# Reading an Antibody Interface on a DUF2249 Domain, One Substitution at a Time

The target is a DUF2249 domain-containing protein from Terasakiella; the sequence shown may be one domain of it. The binder is an antibody Fv, a heavy-chain and a light-chain variable domain. Structures here are computer models, and whether a substitution helps, harms or leaves binding alone is likewise a computed verdict, not a measured one.

Target sequence: MTIKANNNYPCDGKIPEGWDLPELKDRVEIKDNCVFADLTGLSAPTPMVGTLKILEQLSTEQHFEGLYPHSPIQLFPHLNENGWSWEVLEKTPKGVTLKIFKESKTA

Starting design: VH: EVQLQQSGVELVRAGSSVKMSCKASGYDVTESSTNWVKQRPGQGLEWIGYNFPVLGTTTYNEKFKGKTTLTVDKSSNTAYMQLRSLTSEDSAVYFCARYDDSSFDIDLEYWGQGTTLTVSS VL: DIQMTQIPSSLSASLGDRVSISCRASQDLGYGHNWYQQKPDGTIKLLIYFTDDLVSGVPSRFSGSGSGTDYSLTISNLEQEDIATYFCQQNKVFPLTFGGGTKLEIK

Co-folded model of the target and the binder:
Amino acid sequence: MTIKANNNYPCDGKIPEGWDLPELKDRVEIKDNCVFADLTGLSAPTPMVGTLKILEQLSTEQHFEGLYPHSPIQLFPHLNENGWSWEVLEKTPKGVTLKIFKESKTA
Amino acid sequence: EVQLQQSGVELVRAGSSVKMSCKASGYDVTESSTNWVKQRPGQGLEWIGYNFPVLGTTTYNEKFKGKTTLTVDKSSNTAYMQLRSLTSEDSAVYFCARYDDSSFDIDLEYWGQGTTLTVSS
Amino acid sequence: DIQMTQIPSSLSASLGDRVSISCRASQDLGYGHNWYQQKPDGTIKLLIYFTDDLVSGVPSRFSGSGSGTDYSLTISNLEQEDIATYFCQQNKVFPLTFGGGTKLEIK
């Protein structure tokens, strides 16, 4: 796994360097401080590997929103190991939208 | 069809080592996590650790660090757990398990049938 | 490590009954809470993940609920096949930890 620090992610909405994830082509959208990915229709291990690679490229002001076809049961302890927080934005029979972010220092 | 077939009953002497197998079929063992769980007779479940080859990670419960080694052989599509310096406390049923998050069917966390280990003095 | 306290340790009920099993965690789990069933022959399967998501093929008489540190499994309209030991589990942080189990018998 070749995951890089997110110090290469500018706040101008450009795709960060190292996001050459061919399996995620056309699935990632960046707007303001939100990086969104539609991970539905992908098979293991791509949703997890792709999520972790995107997270390594995020700046501290950015957050990730992932649309998963079902609740990503294996993802959570990896998020915790890497200091990520998460929040379920939407949970429907069609999928789960998960917000992944770093906690603010002003807490 | 996903299946995990574990090696059978193991009878070993205290102080020796044992290596148990967990042969996967229906999926590539390197593209999922293989979890290992211990259950002593009449007791609960205790997570030993997991190996997730595509992430390059092996994570151990601290209680089993030094006692266990988890490996995967891609050519035989088999995960292995080695236990060393065996004592009677290691006598238990050991399970391997994997979660399948592919496609539309999320109900497919699969468990092997268990390997019964008996350690004799 | 997150401690998982499961109550009761054993339970005896009649066919058709509604039963509930309690699971308390030593810290907030978010959605990282699951339920497992171990049949008398030793086979184990996941019943409920992500707190309240029912695994496909599991009867709808099983349900999960809870938040924070308090979670429960409910079985309505108890059937003979429900004779098993039930374990709660957290998967928010490593090491993954299980509750002590609840042995369900039908009289």

Residues are numbered sequentially along each chain, not by an antibody scheme.

In the starting model, the heavy chain covers the target's loop and helix around Pro45, Met48 and Leu52. Heavy-chain Phe52 rests on Met48, Val54 on Pro45 and Leu55 on Leu52, while Tyr50 hydrogen-bonds to His78. The light chain covers the neighbouring surface. Its Phe50 lies among Phe76, Val88 and Val96, its Phe94 meets Pro77 and His78, and its Asp52 and Asp53 form salt bridges with the target's Lys91. The surface is thus largely greasy, with a positive charge at one edge. This is the first working design.

## 1. Heavy-chain p.Ile106Leu with light-chain p.Tyr49Ile

Heavy-chain Ile106, in CDR-H3, packs against the target's His70. Light-chain Tyr49, a framework residue, lies on Ser71 and Ile73. The mutant ranks level with the working design, which stays. Leu106 loses its lasting target contact, while Ile49 keeps Ile73 but not Ser71. Presumably Ile73 accepts any greasy neighbour, aromatic or not.

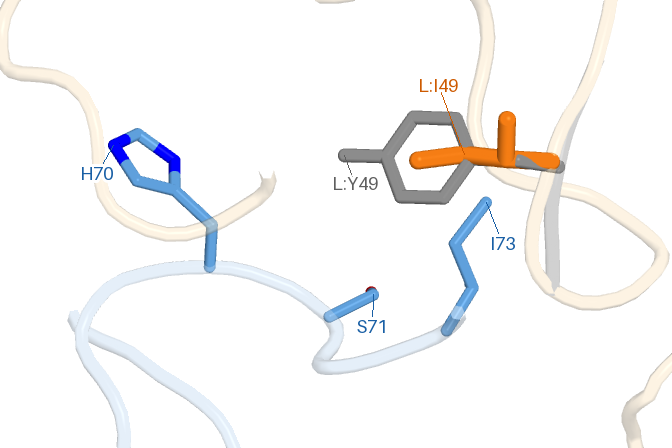
Light-chain p.Tyr49Ile, with the old side chain in gray, the new one in orange and the target's His70, Ser71 and Ile73 in blue. Only one of the repeated predictions is pictured each time, with dashes for its possible hydrogen bonds; only those that persist from model to model count as bonds in the text.

## 2. Light-chain p.Phe94Arg with p.Leu96Val

Both residues belong to CDR-L3. Phe94 touches the target's Pro77, His78 and Glu81; Leu96 touches Pro77. By the score, this mutant is neither superior nor inferior, and the working design is unchanged. Arg94 keeps Pro77 and forms a salt bridge with Glu81, whereas Val96 has no lasting contact. The new charge pair may offset the lost greasy contact.

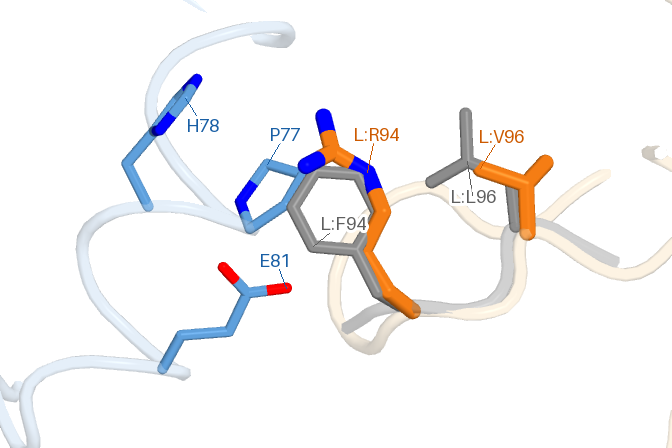
Light-chain p.Phe94Arg and p.Leu96Val beside the target's Pro77, His78 and Glu81.

## 3. Heavy-chain p.Asp101Asn

Asp101, in CDR-H3, has no lasting contact with the target in the working design. The substitution removes its negative charge at nearly constant size. The mutant is an equal predicted binder, so nothing is carried forward. Asn101 now rests on the target's Gln74, and neighbouring Ser102 gains Pro47. With no charged partner for Asp101 in the model, losing the charge plausibly costs little.

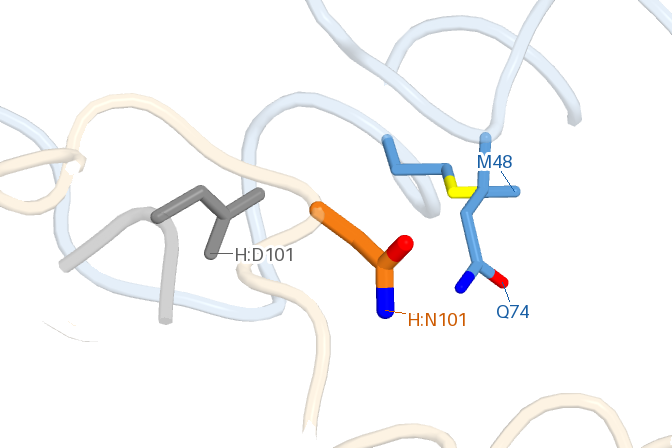
Heavy-chain p.Asp101Asn near the target's Met48 and Gln74, with the old binder laid onto the new pose.

## 4. Heavy-chain p.Asp105Leu with light-chain p.Phe94Tyr

Heavy-chain Asp105, in CDR-H3, only grazes the target's His70. Light-chain Phe94 again starts on Pro77, His78 and Glu81. The pair ranks about even with the working design, which remains in place. Leu105 settles against His70, and Tyr94 keeps Pro77 and Glu81 but gives up His78. Elsewhere, heavy-chain Ser33 loses its hydrogen bond to Gln74. Tyrosine retains phenylalanine's aromatic ring, which probably explains why so much of the contact survives.

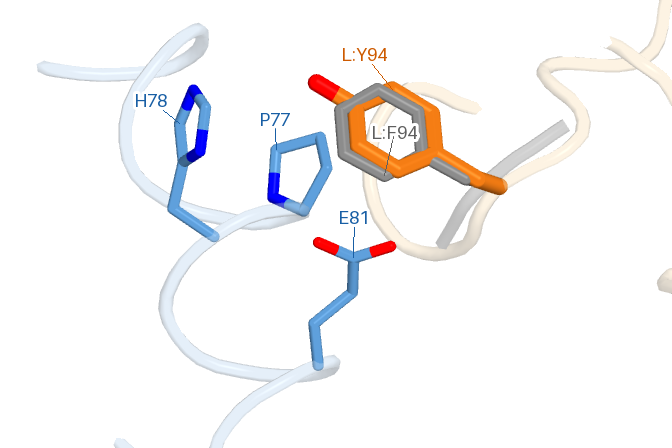
Light-chain p.Phe94Tyr with the target's Pro77, His78 and Glu81.

## 5. Heavy-chain p.Tyr99Phe with light-chain p.Gly30Arg

Heavy-chain Tyr99, in CDR-H3, packs on the target's Ile73 and Gln74. Light-chain Gly30, in CDR-L1, makes no lasting contact. This mutant ranks better and becomes the working design. Phe99 stays on Gln74, to which its backbone also hydrogen-bonds. Arg30 packs on Trp86, hydrogen-bonds to Ser85 and forms a salt bridge with Glu103. A long, positive side chain reaching an acidic residue is a plausible source of the gain, but the two substitutions are not separated.

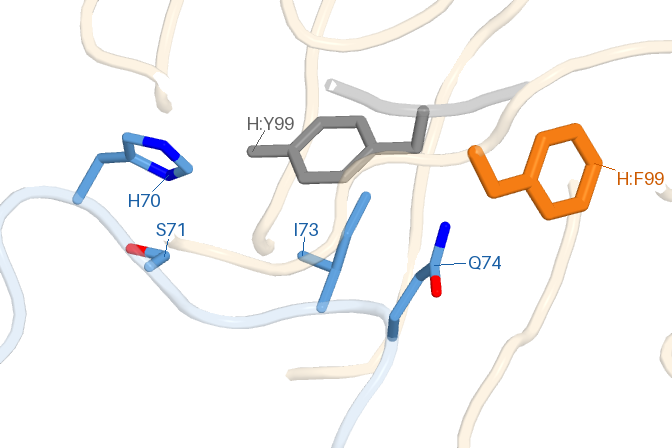
Heavy-chain p.Tyr99Phe with the target's His70, Ser71, Ile73 and Gln74.

## 6. Heavy-chain p.Ser103Gly with light-chain p.Lys92Arg

Heavy-chain Ser103, in CDR-H3, makes only slight contact with the target's His70. Light-chain Lys92, in CDR-L3, lies against Trp86. The mutant is neither a better nor a poorer predicted binder, and the working design holds. Gly103 grazes Pro69 and His70, while Arg92 remains on Trp86. Lysine and arginine are both long and positive, so little change there is unsurprising.

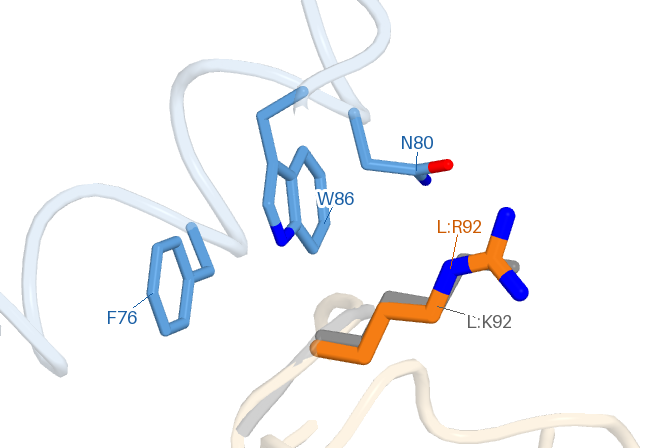
Light-chain p.Lys92Arg near the target's Phe76, Asn80 and Trp86.

## 7. Heavy-chain p.Ile106Ser

In the current working design, Ile106 of CDR-H3 has no lasting target contact. Here a greasy side chain gives way to a small polar one. The score places the mutant level, and the substitution is not kept. Ser106 is equally without a partner, which likely accounts for the indifference.

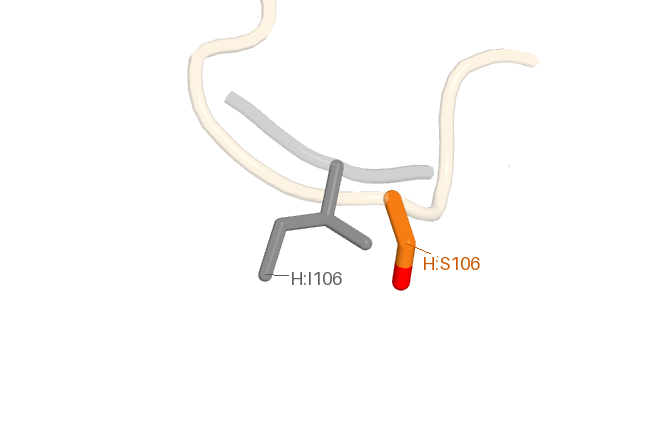
Heavy-chain p.Ile106Ser, with no target residue close enough to be drawn.

## 8. Light-chain p.Tyr49Trp

Tyr49 still rests on the target's Ser71 and Ile73, and this time it is changed alone, to a larger aromatic residue. The result is a tie, leaving the working design as it was. Trp49 touches His70 and Ser71 but no longer Ile73. One contact appears to be traded for another.

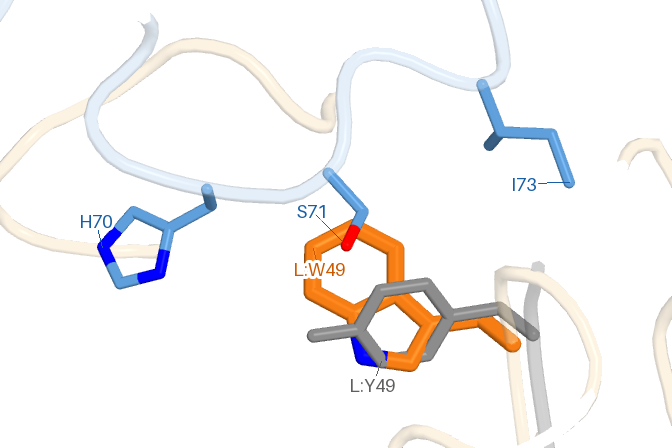
Light-chain p.Tyr49Trp with the target's His70, Ser71 and Ile73.

## 9. Heavy-chain p.Leu55Val with light-chain p.Asp53Gly

Heavy-chain Leu55, in CDR-H2, packs on the target's Val49 and Leu52. Light-chain Asp53, in CDR-L2, hydrogen-bonds to Ser71 and forms a salt bridge with Lys91. The mutant ranks worse and is set aside. Val55 keeps only Leu52, and Gly53 has no lasting contact. Losing a negative charge opposite Lys91 is a likely cost, though this pair cannot show how much belongs to either position.

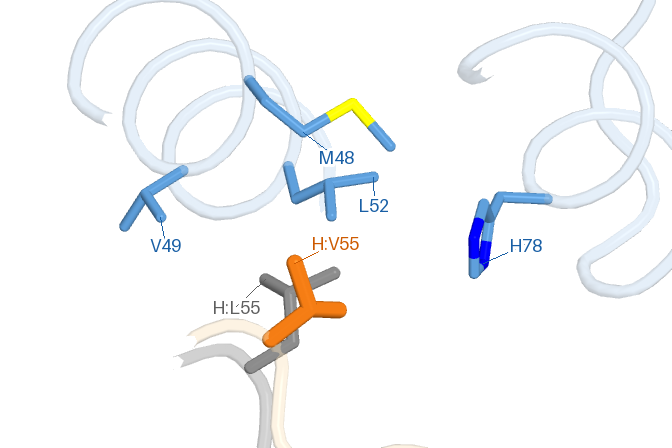
Heavy-chain p.Leu55Val with the target's Met48, Val49, Leu52 and His78.

## 10. Light-chain p.Asp53Asn

Asp53 is now changed alone, from its place beside the target's Ser71 and Lys91. Asparagine is similar in size but uncharged. It proves a poorer predicted binder, so the working design keeps its aspartate. Asn53 hydrogen-bonds to Lys91, but the salt bridge and the bond to Ser71 are gone. The lost charge is the probable reason, since a polar side chain of similar size does not make up for it.

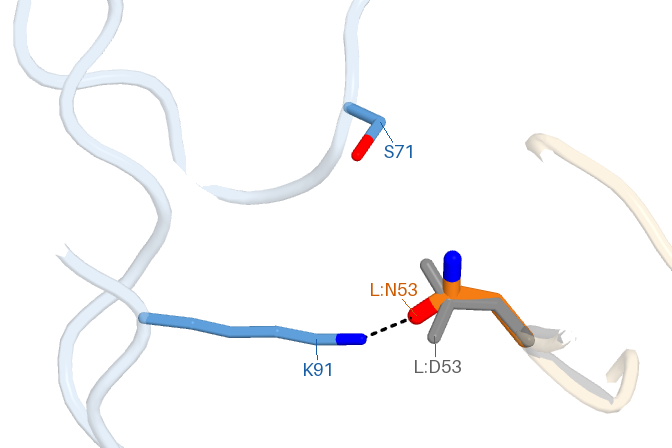
Light-chain p.Asp53Asn with the target's Ser71 and Lys91, the old binder laid onto the new pose.

## 11. Heavy-chain p.Leu55Phe with p.Asp101Tyr

Leu55 sits on the target's Val49 and Leu52, while Asp101 only brushes Met48 and Gln74. Both substitutions introduce larger aromatic side chains. The mutant is inferior by the score and is not carried forward. Phe55 in fact touches more of the target, reaching Met48, Val49, Leu52 and His78, while Tyr101 merely grazes Gln74. Heavy-chain Glu31 loses Pro45, and Leu108 loses His70. These mixed contacts do not clearly explain the result, nor does the pair show which substitution matters.

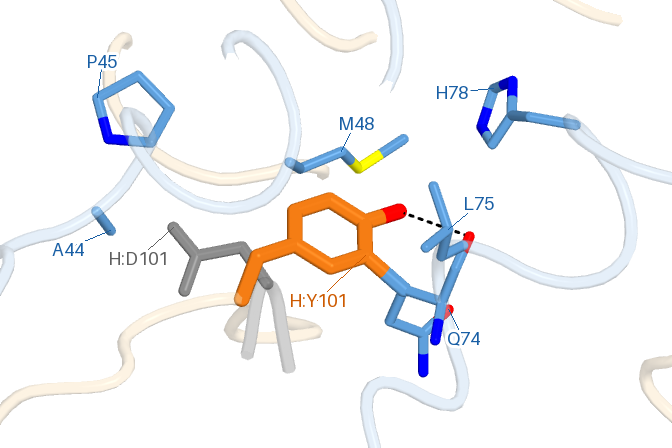
Heavy-chain p.Asp101Tyr with the target's Ala44, Pro45, Met48, Gln74, Leu75 and His78.

## 12. Heavy-chain p.Glu31Val with light-chain p.Leu96Val

Heavy-chain Glu31, in CDR-H1, packs on the target's Pro45; light-chain Leu96 packs on Pro77. No real difference in rank emerges, and the working design stands. Val31 keeps Pro45, but Val96 has no lasting contact. Proline offers glutamate no charge to pair with, so a greasy replacement may serve as well there.

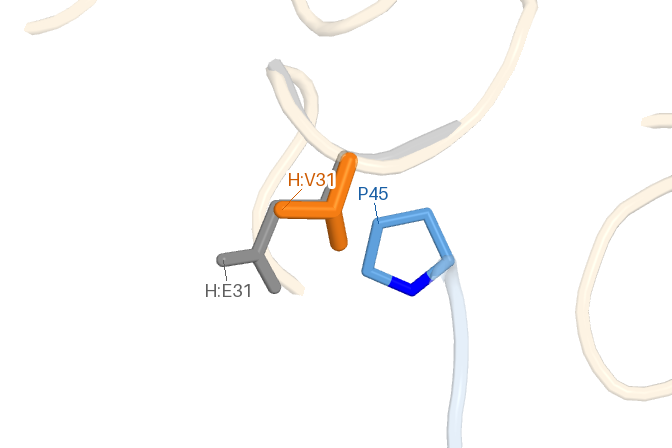
Heavy-chain p.Glu31Val with the target's Pro45, the old binder laid onto the new pose.

## 13. Heavy-chain p.Leu108Ser with light-chain p.Asp53Ser

Heavy-chain Leu108, in CDR-H3, packs on the target's His70. Light-chain Asp53 holds Ser71 and Lys91 as before. The mutant ranks worse, and the working design is retained. Ser108 has no lasting contact, and Ser53 only skims Ser71 and Lys91. The missing charge at position 53 again fits the decline, as it does for asparagine alone; any share due to position 108 is unknown.

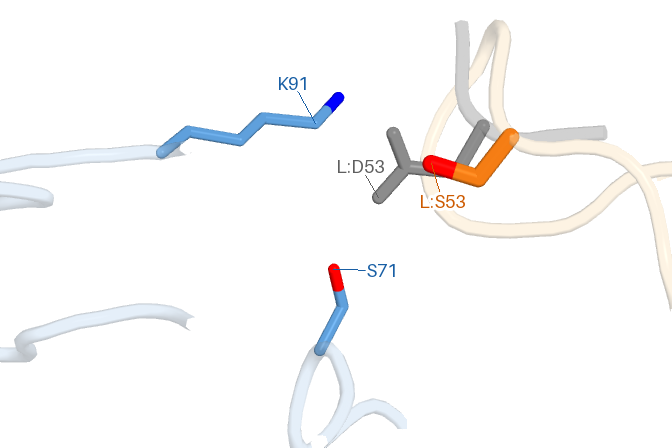
Light-chain p.Asp53Ser with the target's Ser71 and Lys91.

## 14. Light-chain p.Gly32Val

Gly32, in CDR-L1, just grazes the target's Phe76. Valine adds a compact, greasy side chain. On its own, this substitution gives a better predicted binder, and the mutant becomes the working design. Val32 packs on Ile73, Phe76 and Trp86, although Tyr49 loses Ile73 and Lys92 loses Trp86. Filling a greasy surface that glycine leaves largely uncovered is the likely benefit.

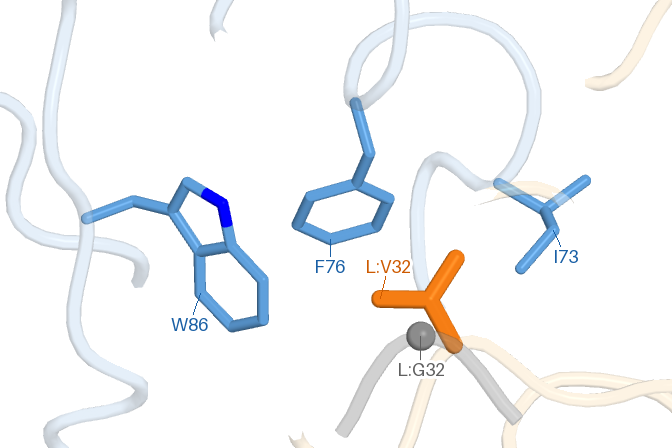
Light-chain p.Gly32Val with the target's Ile73, Phe76 and Trp86.

## 15. Heavy-chain p.Val54Leu with light-chain p.Asn91Thr

Heavy-chain Val54, in CDR-H2, rests on the target's Pro45. Light-chain Asn91, in CDR-L3, packs on Ile73 and hydrogen-bonds to its backbone. The mutant is superior by the score and is carried forward. The modelled pose shifts: Leu54 moves onto Val49, Phe52 gains Val49, and Asp100 hydrogen-bonds to Thr46. Thr91 keeps the bond to Ile73's backbone, but Tyr50 loses its bond to His78. Better greasy coverage of Val49 may contribute, though credit cannot be divided between the substitutions.

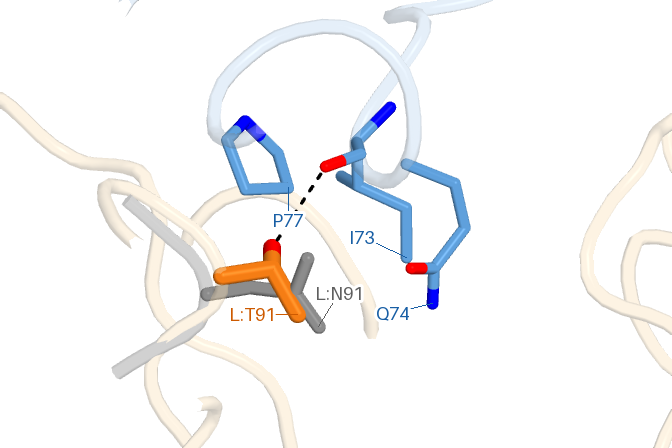
Light-chain p.Asn91Thr with the target's Ile73, Gln74 and Pro77.

## 16. Heavy-chain p.Tyr50Arg with p.Ser103Thr

Tyr50, in CDR-H2, packs on the target's His78. Since the shift in pose, Ser103 packs on Gly41, Leu42 and Pro47, with hydrogen bonds to Gly41 and Leu42. The mutant ranks on a par with the working design, which stays. Arg50 hydrogen-bonds to Gln74 and His78, but Thr103 keeps only its packing on Leu42 and Pro47, and Asp100 loses Thr46 and Met48. The new polar contacts may simply balance those lost.

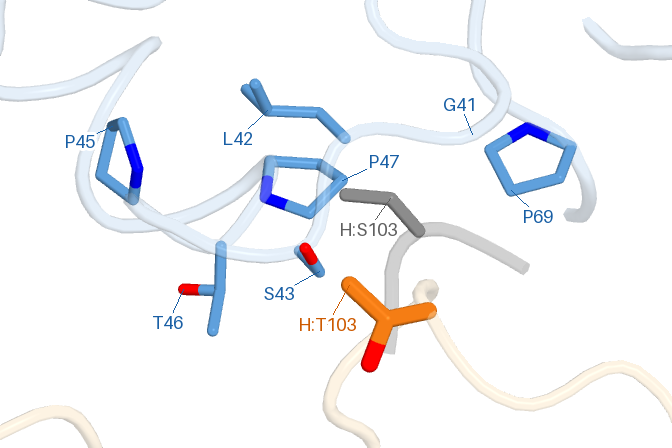
Heavy-chain p.Ser103Thr with the target's Gly41, Leu42, Ser43, Pro45, Thr46, Pro47 and Pro69.

## The design that emerges

The overall best is the mutant carrying heavy-chain p.Tyr99Phe and p.Val54Leu with light-chain p.Gly30Arg, p.Gly32Val and p.Asn91Thr. It ranks far better than the starting design, and its interface is modelled with confidence.

Final design: VH: EVQLQQSGVELVRAGSSVKMSCKASGYDVTESSTNWVKQRPGQGLEWIGYNFPLLGTTTYNEKFKGKTTLTVDKSSNTAYMQLRSLTSEDSAVYFCARFDDSSFDIDLEYWGQGTTLTVSS VL: DIQMTQIPSSLSASLGDRVSISCRASQDLRYVHNWYQQKPDGTIKLLIYFTDDLVSGVPSRFSGSGSGTDYSLTISNLEQEDIATYFCQQTKVFPLTFGGGTKLEIK

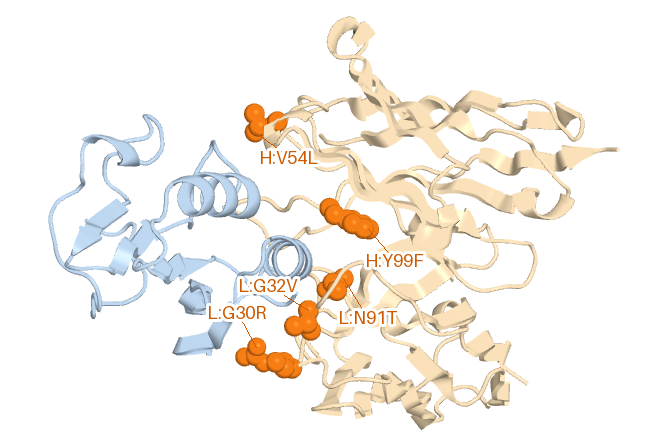
The whole final complex, target in pale blue and binder in pale orange, with side chains that differ from the start as orange spheres.

## What this target wants from a binder

The predictions favor a negative charge facing the target's Lys91. Light-chain Asp53 is the clearest case: glycine, asparagine and serine all accompany a worse rank, and asparagine does so alone. Light-chain Asp52 shares that lysine in the final model but is never varied.

They also favor a compact greasy side chain at light-chain 32, facing Phe76 and Trp86; valine earns that lesson by itself. Arginine at light-chain 30, beside Trp86, and phenylalanine at heavy-chain 99, on Gln74, improve the design together, so their separate worth is open. The same caution covers heavy-chain Leu54, on Val49, and light-chain Thr91, which holds Ile73's backbone.

Leucine at heavy-chain 55 is the prudent choice, since valine and phenylalanine both appear in poorer mutants, though never alone. Light-chain 49 seems tolerant, with isoleucine and tryptophan both ranking level. Light-chain 94 and 96 also look forgiving, but only in paired tests.

Above all, avoid stripping the charge opposite Lys91, and do not assume that a larger side chain with more contacts will make a better predicted binder.